Mutating a minibinder against cytochrome c

The target is cytochrome c from Roseobacteraceae, possibly a single domain of it: MKKIVTVLAAAAILSGGATVAQEYKNQIKARQGTMWVIALNLGTLGGMAKGETEYDAEAATMAAESIQAASNVHFASLFPEGSDGEMNEGSTAKPTIAGDLAGFNEKWAALGAAADKAVAEVGTGTEALGPVMGALGGACKSCHETYRIPQ

The starting minibinder is: SNFFDFLDDRARQRFFDLFWDVFDENGFDADFFDTLADRVRASGDPNVFDVFKDFLEQQGMGDYLDELR

The two are predicted to dock like this:
Amino acid sequence: MKKIVTVLAAAAILSGGATVAQEYKNQIKARQGTMWVIALNLGTLGGMAKGETEYDAEAATMAAESIQAASNVHFASLFPEGSDGEMNEGSTAKPTIAGDLAGFNEKWAALGAAADKAVAEVGTGTEALGPVMGALGGACKSCHETYRIPQ
Amino acid sequence: SNFFDFLDDRARQRFFDLFWDVFDENGFDADFFDTLADRVRASGDPNVFDVFKDFLEQQGMGDYLDELR
Repeated sequence: MKKIVTVLAAAAILSGGATVAQEYKNQIKARQGTMWVIALNLGTLGGMAKGETEYDAEAATMAAESIQAASNVHFASLFPEGSDGEMNEGSTAKPTIAGDLAGFNEKWAALGAAADKAVAEVGTGTEALGPVMGALGGACKSCHETYRIPQ
Repeated sequence: SNFFDFLDDRARQRFFDLFWDVFDENGFDADFFDTLADRVRASGDPNVFDVFKDFLEQQGMGDYLDELR
């Protein structure tokens, strides 16, 4: 076991560490961007629901469709072990996600179901907005209570 | 700057953290935007308030924004 083998092993370790750090940055950006899309479109629906903006059936449907599109992202794949908010400044993800992908996917699927309802209903009139916002809000809150670090 | 620079912006990240904190605490209730505005002001960061203004304008809520002043 010559000195050459030892040097190669050390170089491999250093290279692996750098690769891991770069990988998590992109996953964190991707999941944050997904949440930005949802937040912007919840704001659109919320403004109409509260009467702060005028109800527009087409705009409401487009906002719901945008949330639905976001819900079709395979979101759990963006949470590899070690990418959590305890290990990465700027992340709000709990470290428990990677060890509970089934539970996480169940919460994410519930958002998808609420978004499907929203797409079907928000264009039918202002009165649909309250129930739709309740369903979307419940799904978001349920996932965040389990998997988001409060800031 | 590009989209990735947008995501690296500390003020924008802080704003959306406050957004989700308020949402997680109270849901999307009648006071949501007022509570969010209070949290943004309490942060003491005018850059976070500028992000909140941009968010409200994107929603078409310019009249609400004028009422906050």

All structures and binding outcomes here come from computation, and none has been measured.

Problem: Binder Asp24 hydrogen-bonds to target His144 and forms a salt bridge with Arg148, while binder Gln59 hydrogen-bonds to target Leu40 and Thr44. What follows from mutating aspartate 24 to phenylalanine and glutamine 59 to lysine?

Solution: The variant ranks far worse than its parent, the starting design, and cannot be placed reliably on the target. Phenylalanine cannot replace aspartate's polar bonds, but either mutation could be responsible.

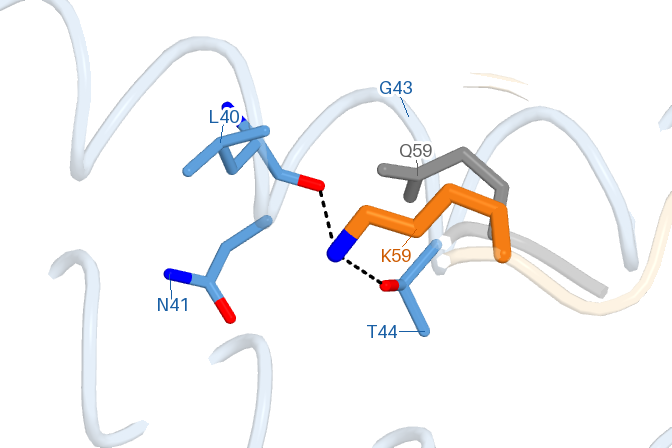
Glutamine 59 to lysine beside target Leu40, Asn41, Gly43 and Thr44, with the old side chain gray, the new orange and the target blue. In every panel, a dashed line is a polar contact in that particular model; the discussion ignores those that don't recur across predictions.

Problem: Phe16, in the binder's first helix, rests against target Trp36 and Ala39. How does phenylalanine 16 to leucine fare?

Solution: It is predicted to boost binding and becomes the parent. Leu16 meets target Gln32, Met35 and Trp36, and binder Phe15 and Phe55 now reach Trp36 too. The smaller hydrophobic side chain probably lets its neighbors settle around that ring.

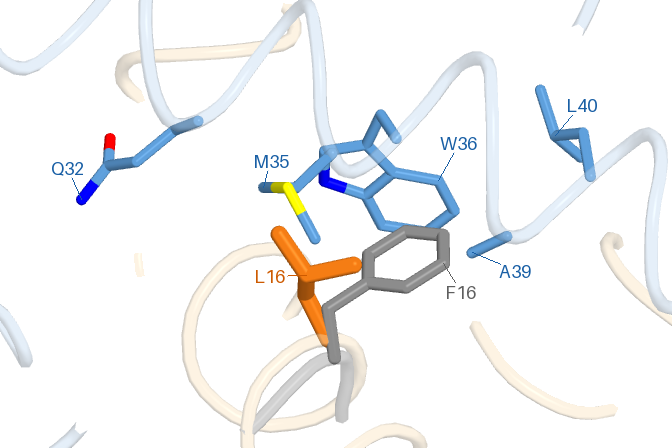
Phenylalanine 16 to leucine near target Gln32, Met35, Trp36 and Ala39.

Problem: Binder Asp8 pairs with target Lys29, Arg14 grazes target Gln151, and Phe19 touches target Ala39. What about aspartate 8 to glutamate, arginine 14 to glutamate and phenylalanine 19 to leucine?

Solution: This variant ranks worse. Neither glutamate holds a steady contact, and although Leu19 keeps Ala39, binder Phe23 leaves target Leu42. The lost salt bridge and looser packing may both contribute.

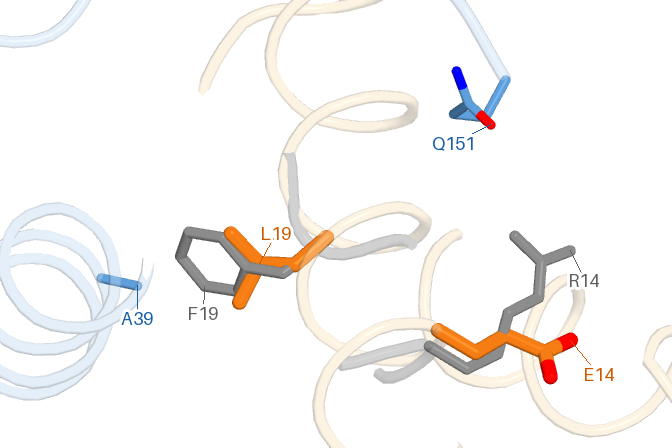
Phenylalanine 19 to leucine and arginine 14 to glutamate, with target Ala39 and Gln151.

Problem: Binder Trp20 lies among target Met35, Ile38, Ala39, Leu42, Cys140 and His144. In the binder's loop, Phe28 covers target Leu42, Gly43, Gly46 and Met133, and both it and Asp29 make backbone hydrogen bonds with target Lys50. What do tryptophan 20 to aspartate, phenylalanine 28 to tryptophan and aspartate 29 to lysine do?

Solution: They are predicted to diminish binding greatly, and no dependable binding arrangement emerges. Putting a charge into Trp20's largely hydrophobic pocket is the likeliest cause, though it is not tested alone.

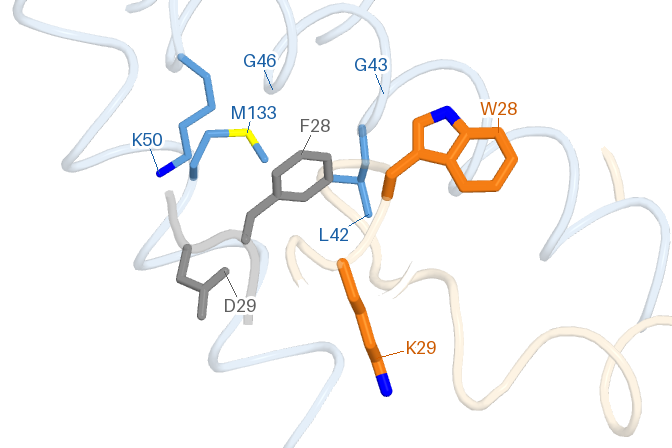
Phenylalanine 28 to tryptophan and aspartate 29 to lysine, overlaid on the parent's pose near target Leu42, Lys50 and Met133.

Problem: Binder Leu7 leans on target Lys29, Leu16 on the patch around target Trp36, and Phe28 on that around target Leu42. How do leucine 7 to proline, leucine 16 to glycine and phenylalanine 28 to tyrosine compare with the parent?

Solution: The combination ranks far worse. Tyr28 preserves most of the old contacts, but Pro7 and Gly16 keep none steadily. Proline and glycine also tend to destabilize helices, so the first helix may suffer.

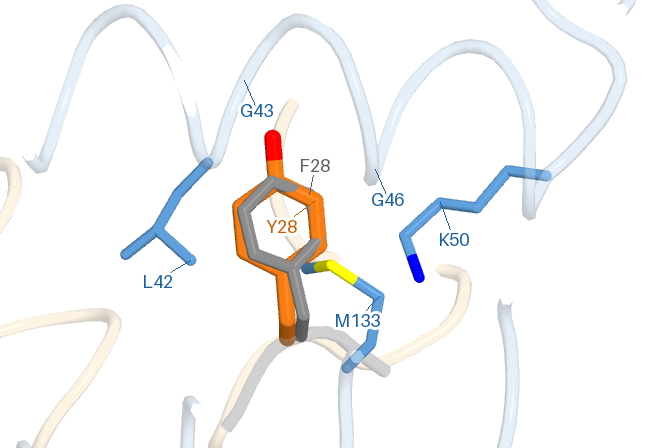
Phenylalanine 28 to tyrosine among target Leu42, Gly46, Lys50 and Met133.

Problem: Binder Phe28 spans target Leu42, Gly43, Gly46 and Met133. What is the effect of phenylalanine 28 to leucine alone?

Solution: The mutation is predicted to diminish binding. Leu28 retains Leu42 and Met133 but loses the glycines and the backbone bond with target Lys50. Glycines leave a helix surface open, and a flat ring probably covers it better.

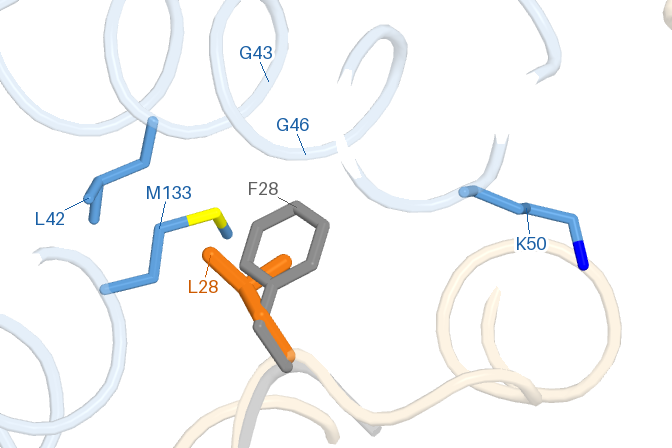
Phenylalanine 28 to leucine beside target Leu42, Gly43, Gly46 and Met133.

Problem: Binder Leu7 touches target Lys29, Arg14 brushes target Gln151, and Phe33 skims target Gly43, Gly46 and Gly47. What comes of leucine 7 to valine, arginine 14 to threonine and phenylalanine 33 to leucine?

Solution: The result ranks worse. Val7 and Thr14 make no lasting contact, and Leu33 only grazes target Glu52. Binder Gln13 gains a hydrogen bond to target Gln32, but this apparently cannot offset the lost packing.

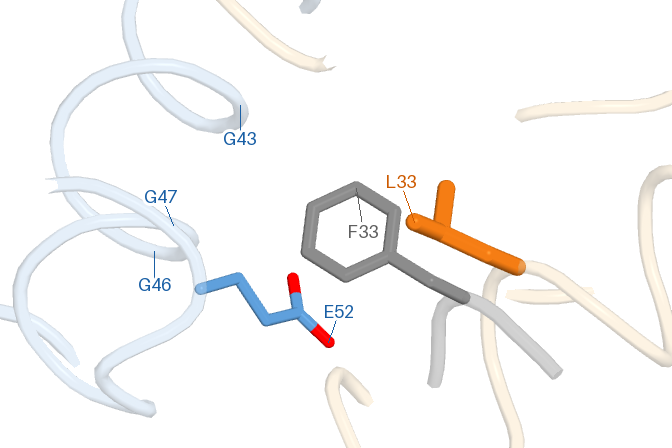
Phenylalanine 33 to leucine near target Gly43, Gly46, Gly47 and Glu52.

Problem: Near the start of the binder, Phe3 sits against target Gly33. How does phenylalanine 3 to aspartate rank?

Solution: It ranks worse, and Asp3 finds no stable partner. A short, charged side chain is presumably a poor substitute for a ring covering a glycine.

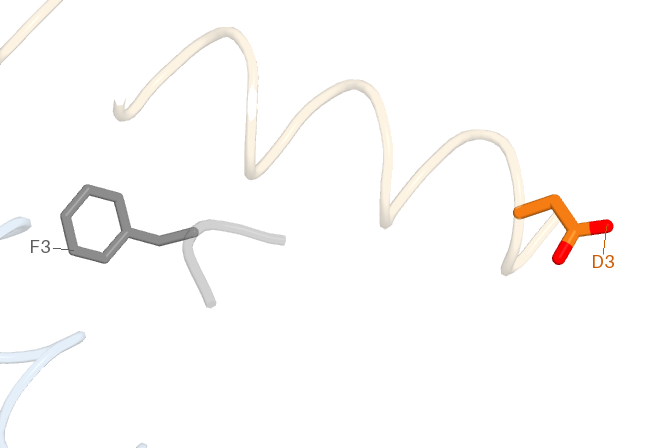
Phenylalanine 3 to aspartate, with the parent overlaid on the new pose and no target residue near enough to draw.

Problem: Binder Asp8 pairs with target Lys29, Leu16 meets target Gln32, Met35 and Trp36, and Asp29 has a backbone bond with target Lys50. What happens with aspartate 8 to serine, leucine 16 to methionine and aspartate 29 to glycine?

Solution: Together they are predicted to diminish binding. Ser8 and Gly29 lose those partners. Met16 touches Trp36 and Ala39, as phenylalanine did, and binder Phe55 leaves Trp36. Any of these changes could matter.

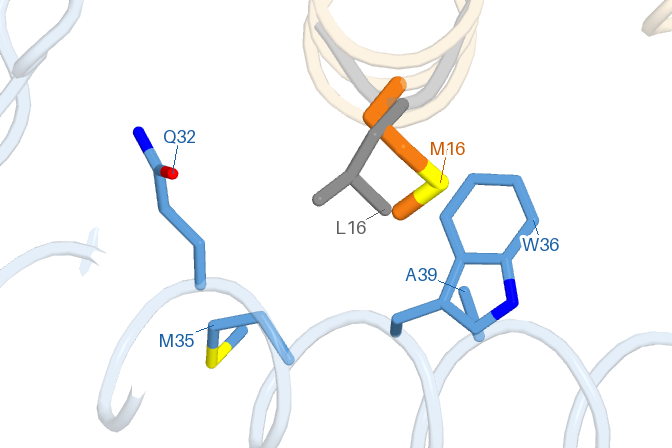
Leucine 16 to methionine with target Gln32, Met35, Trp36 and Ala39.

Problem: Binder Asp24 engages target His144 and Arg148, and Phe33, in the second helix, lightly touches the target's glycines. What do aspartate 24 to glutamate and phenylalanine 33 to leucine bring?

Solution: The pair ranks far worse. Glu24 keeps the salt bridge but not the His144 hydrogen bond, and Leu33 drifts toward target Glu52. Binder Asp17 gains a salt bridge with Arg148, while binder contacts with target Gln151 weaken. Glutamate's extra length may disturb this polar cluster, though Leu33 could share the blame.

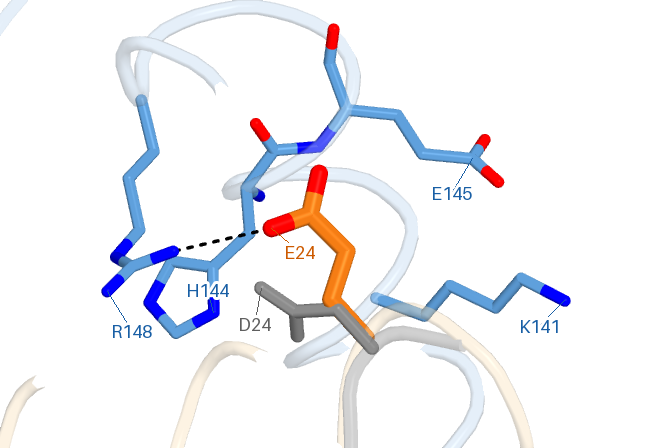
Aspartate 24 to glutamate near target Lys141, His144 and Arg148.

Problem: Binder Leu7 rests on target Lys29. What about leucine 7 to tryptophan?

Solution: This also ranks worse. Like proline and valine, tryptophan fails to hold the contact, suggesting that leucine's shape matters more than bulk.

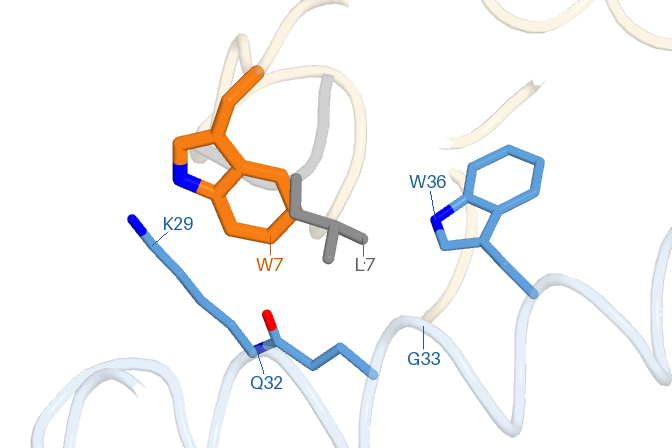
Leucine 7 to tryptophan near target Lys29, Gln32, Gly33 and Trp36.

Problem: Binder Asp17 touches target Gln151 and has a backbone hydrogen bond with Arg148. Gln59, in the third helix, hydrogen-bonds to target Leu40 and Thr44. How do aspartate 17 to asparagine and glutamine 59 to isoleucine fare?

Solution: The variant ranks better and is the new parent. Asn17 keeps the Arg148 bond, Ile59 nestles against Leu40, Gly43 and Thr44, and binder Gln58 reaches Leu40. Hydrophobic packing may suit this patch better than hydrogen bonds, but neither mutation is isolated.

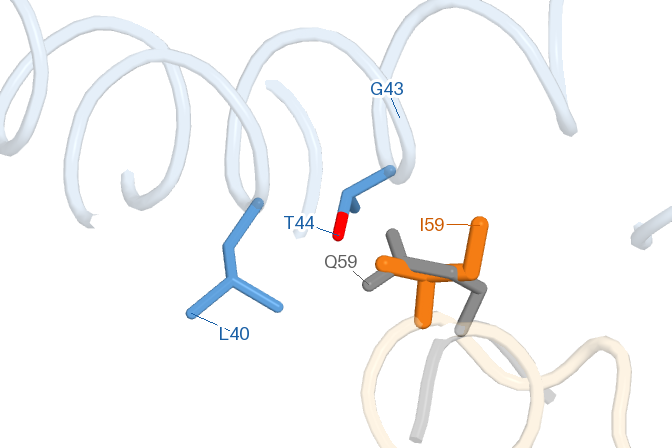
Glutamine 59 to isoleucine beside target Leu40, Gly43 and Thr44.

Problem: Binder Phe23 touches target Gly137 and Cys140, while Phe49 and Leu65 have no regular target contact. What follows from phenylalanine 23 to leucine, phenylalanine 49 to tryptophan and leucine 65 to alanine?

Solution: These mutations are predicted to boost binding, and all are carried forward. Leu23 keeps only Gly137, and Trp49 and Ala65 stay off the interface. Binder Phe19 gains target Leu42, and Asn17 and Asp21 restore contacts with target Gln151, though Leu16 leaves target Gln32 and Met35. The binder may sit slightly differently, but the contacts do not reveal which mutation helps.

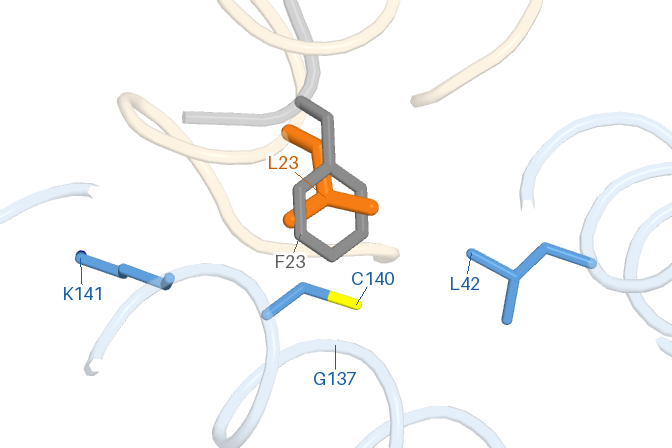
Phenylalanine 23 to leucine near target Leu42, Gly137 and Cys140.

Problem: Binder Asp21 forms a salt bridge with target Arg148 and hydrogen-bonds to the backbone of Gln151. What does aspartate 21 to asparagine do?

Solution: It ranks about level with the parent, which is kept. Asn21 hydrogen-bonds to Arg148 and still touches Gln151, so the charge seems dispensable.

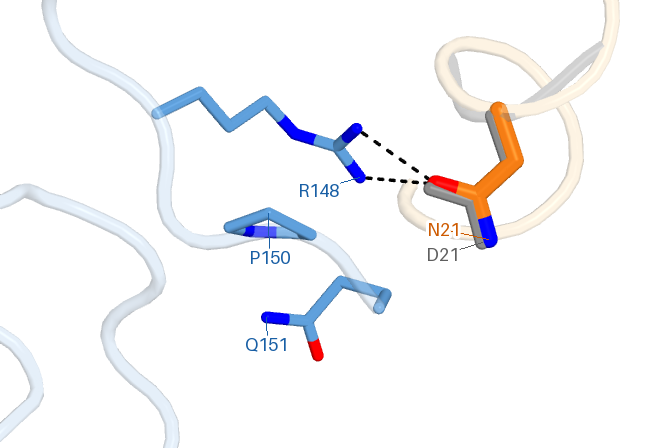
Aspartate 21 to asparagine with target Arg148, Pro150 and Gln151.

Problem: Binder Asp5 has no steady target partner, whereas Asp21 meets target Arg148 and Gln151. What if aspartate 5 to alanine accompanies aspartate 21 to asparagine?

Solution: Again the ranking hardly moves, and the parent stays. Asn21 behaves as before and Ala5 remains out of contact, which probably explains the tolerance.

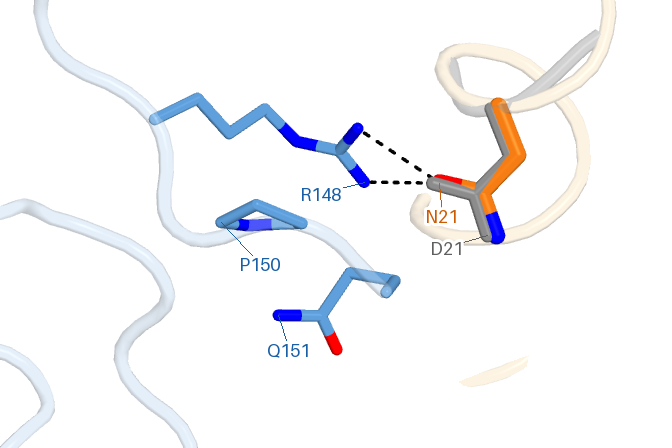
Aspartate 21 to asparagine in the double variant, near target Arg148, Pro150 and Gln151.

Problem: Ala30, in the binder's loop, just brushes target Lys50. How does alanine 30 to aspartate compare?

Solution: Predicted binding is essentially unchanged, so the mutation is not kept. Asp30 gains a backbone hydrogen bond with Lys50 while binder Tyr64 loses touch with that lysine, and the effects may cancel.

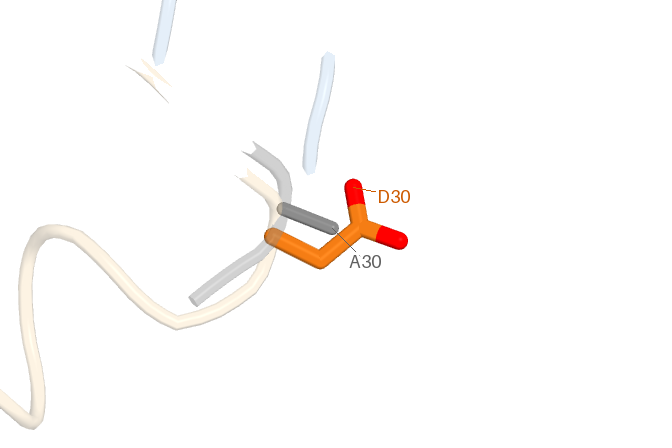
Alanine 30 to aspartate, with no target residue near enough to draw.

Problem: Binder Leu16 touches target Trp36, Asp24 bonds with target His144 and Arg148, and Gln58 grazes target Leu40. What comes of leucine 16 to aspartate, aspartate 24 to glutamate and glutamine 58 to valine?

Solution: The variant ranks worse. Glu24 keeps both bonds this time and adds a backbone bond with target Lys141, and Val58 lies against Leu40. However, Asp16 puts a charge against Trp36, and binder Trp20 loses target Ile38, either of which may outweigh the gains.

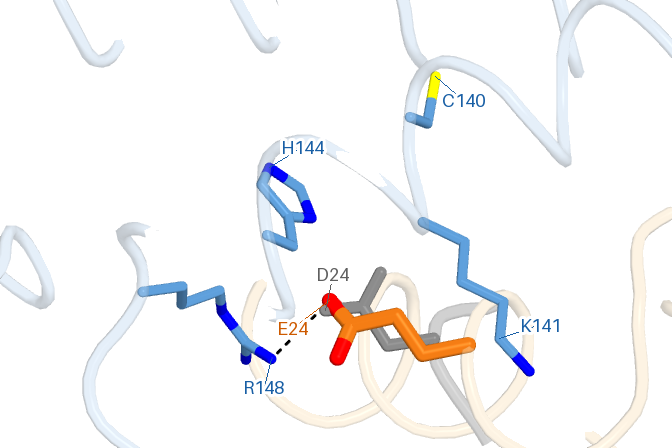
Aspartate 24 to glutamate near target Lys141, His144 and Arg148.

The best design carries Leu16, Asn17, Leu23, Trp49, Ile59 and Ala65. It ranks far better than the start, and its interface is predicted with confidence.

Its sequence is: SNFFDFLDDRARQRFLNLFWDVLDENGFDADFFDTLADRVRASGDPNVWDVFKDFLEQIGMGDYADELR

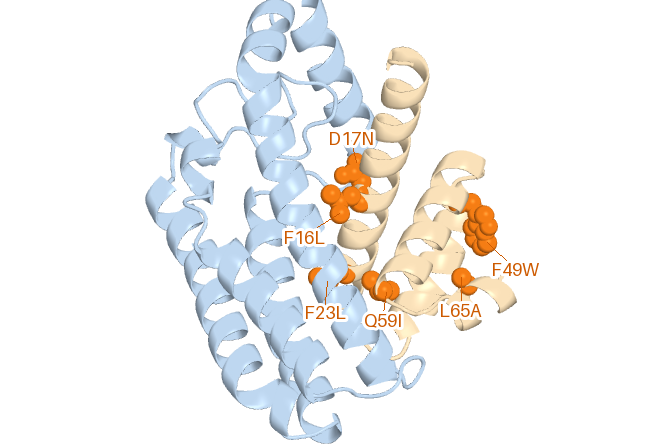
The final complex, with the target pale blue, the binder pale orange and the mutated side chains as orange spheres.

The predictions favor a hydrophobic core on the binder's face. Trp20 fills the pocket between target Met35, Leu42 and His144, Leu16 joins Phe15 and Phe55 around target Trp36, and Phe19 and Leu23 flank the pocket. The rings of Phe28 and Phe33 cover target Gly46 and its surroundings, and Ile59 lies against target Leu40. Single mutations support leucine over phenylalanine at binder position 16, phenylalanine over leucine at 28, and keeping Phe3 and Leu7, although those last two make no steady contact in the final model.

Toward target His144, Arg148 and Gln151, the predictions favor short polar side chains on the binder: aspartate at 24, aspartate or asparagine at 21, and asparagine at 17. Variants that put charges at binder positions 16, 20 or 59, place proline or glycine in the first helix, or replace Asp24 or Phe33 all rank worse. These changes are best avoided, though each is seen only alongside other mutations.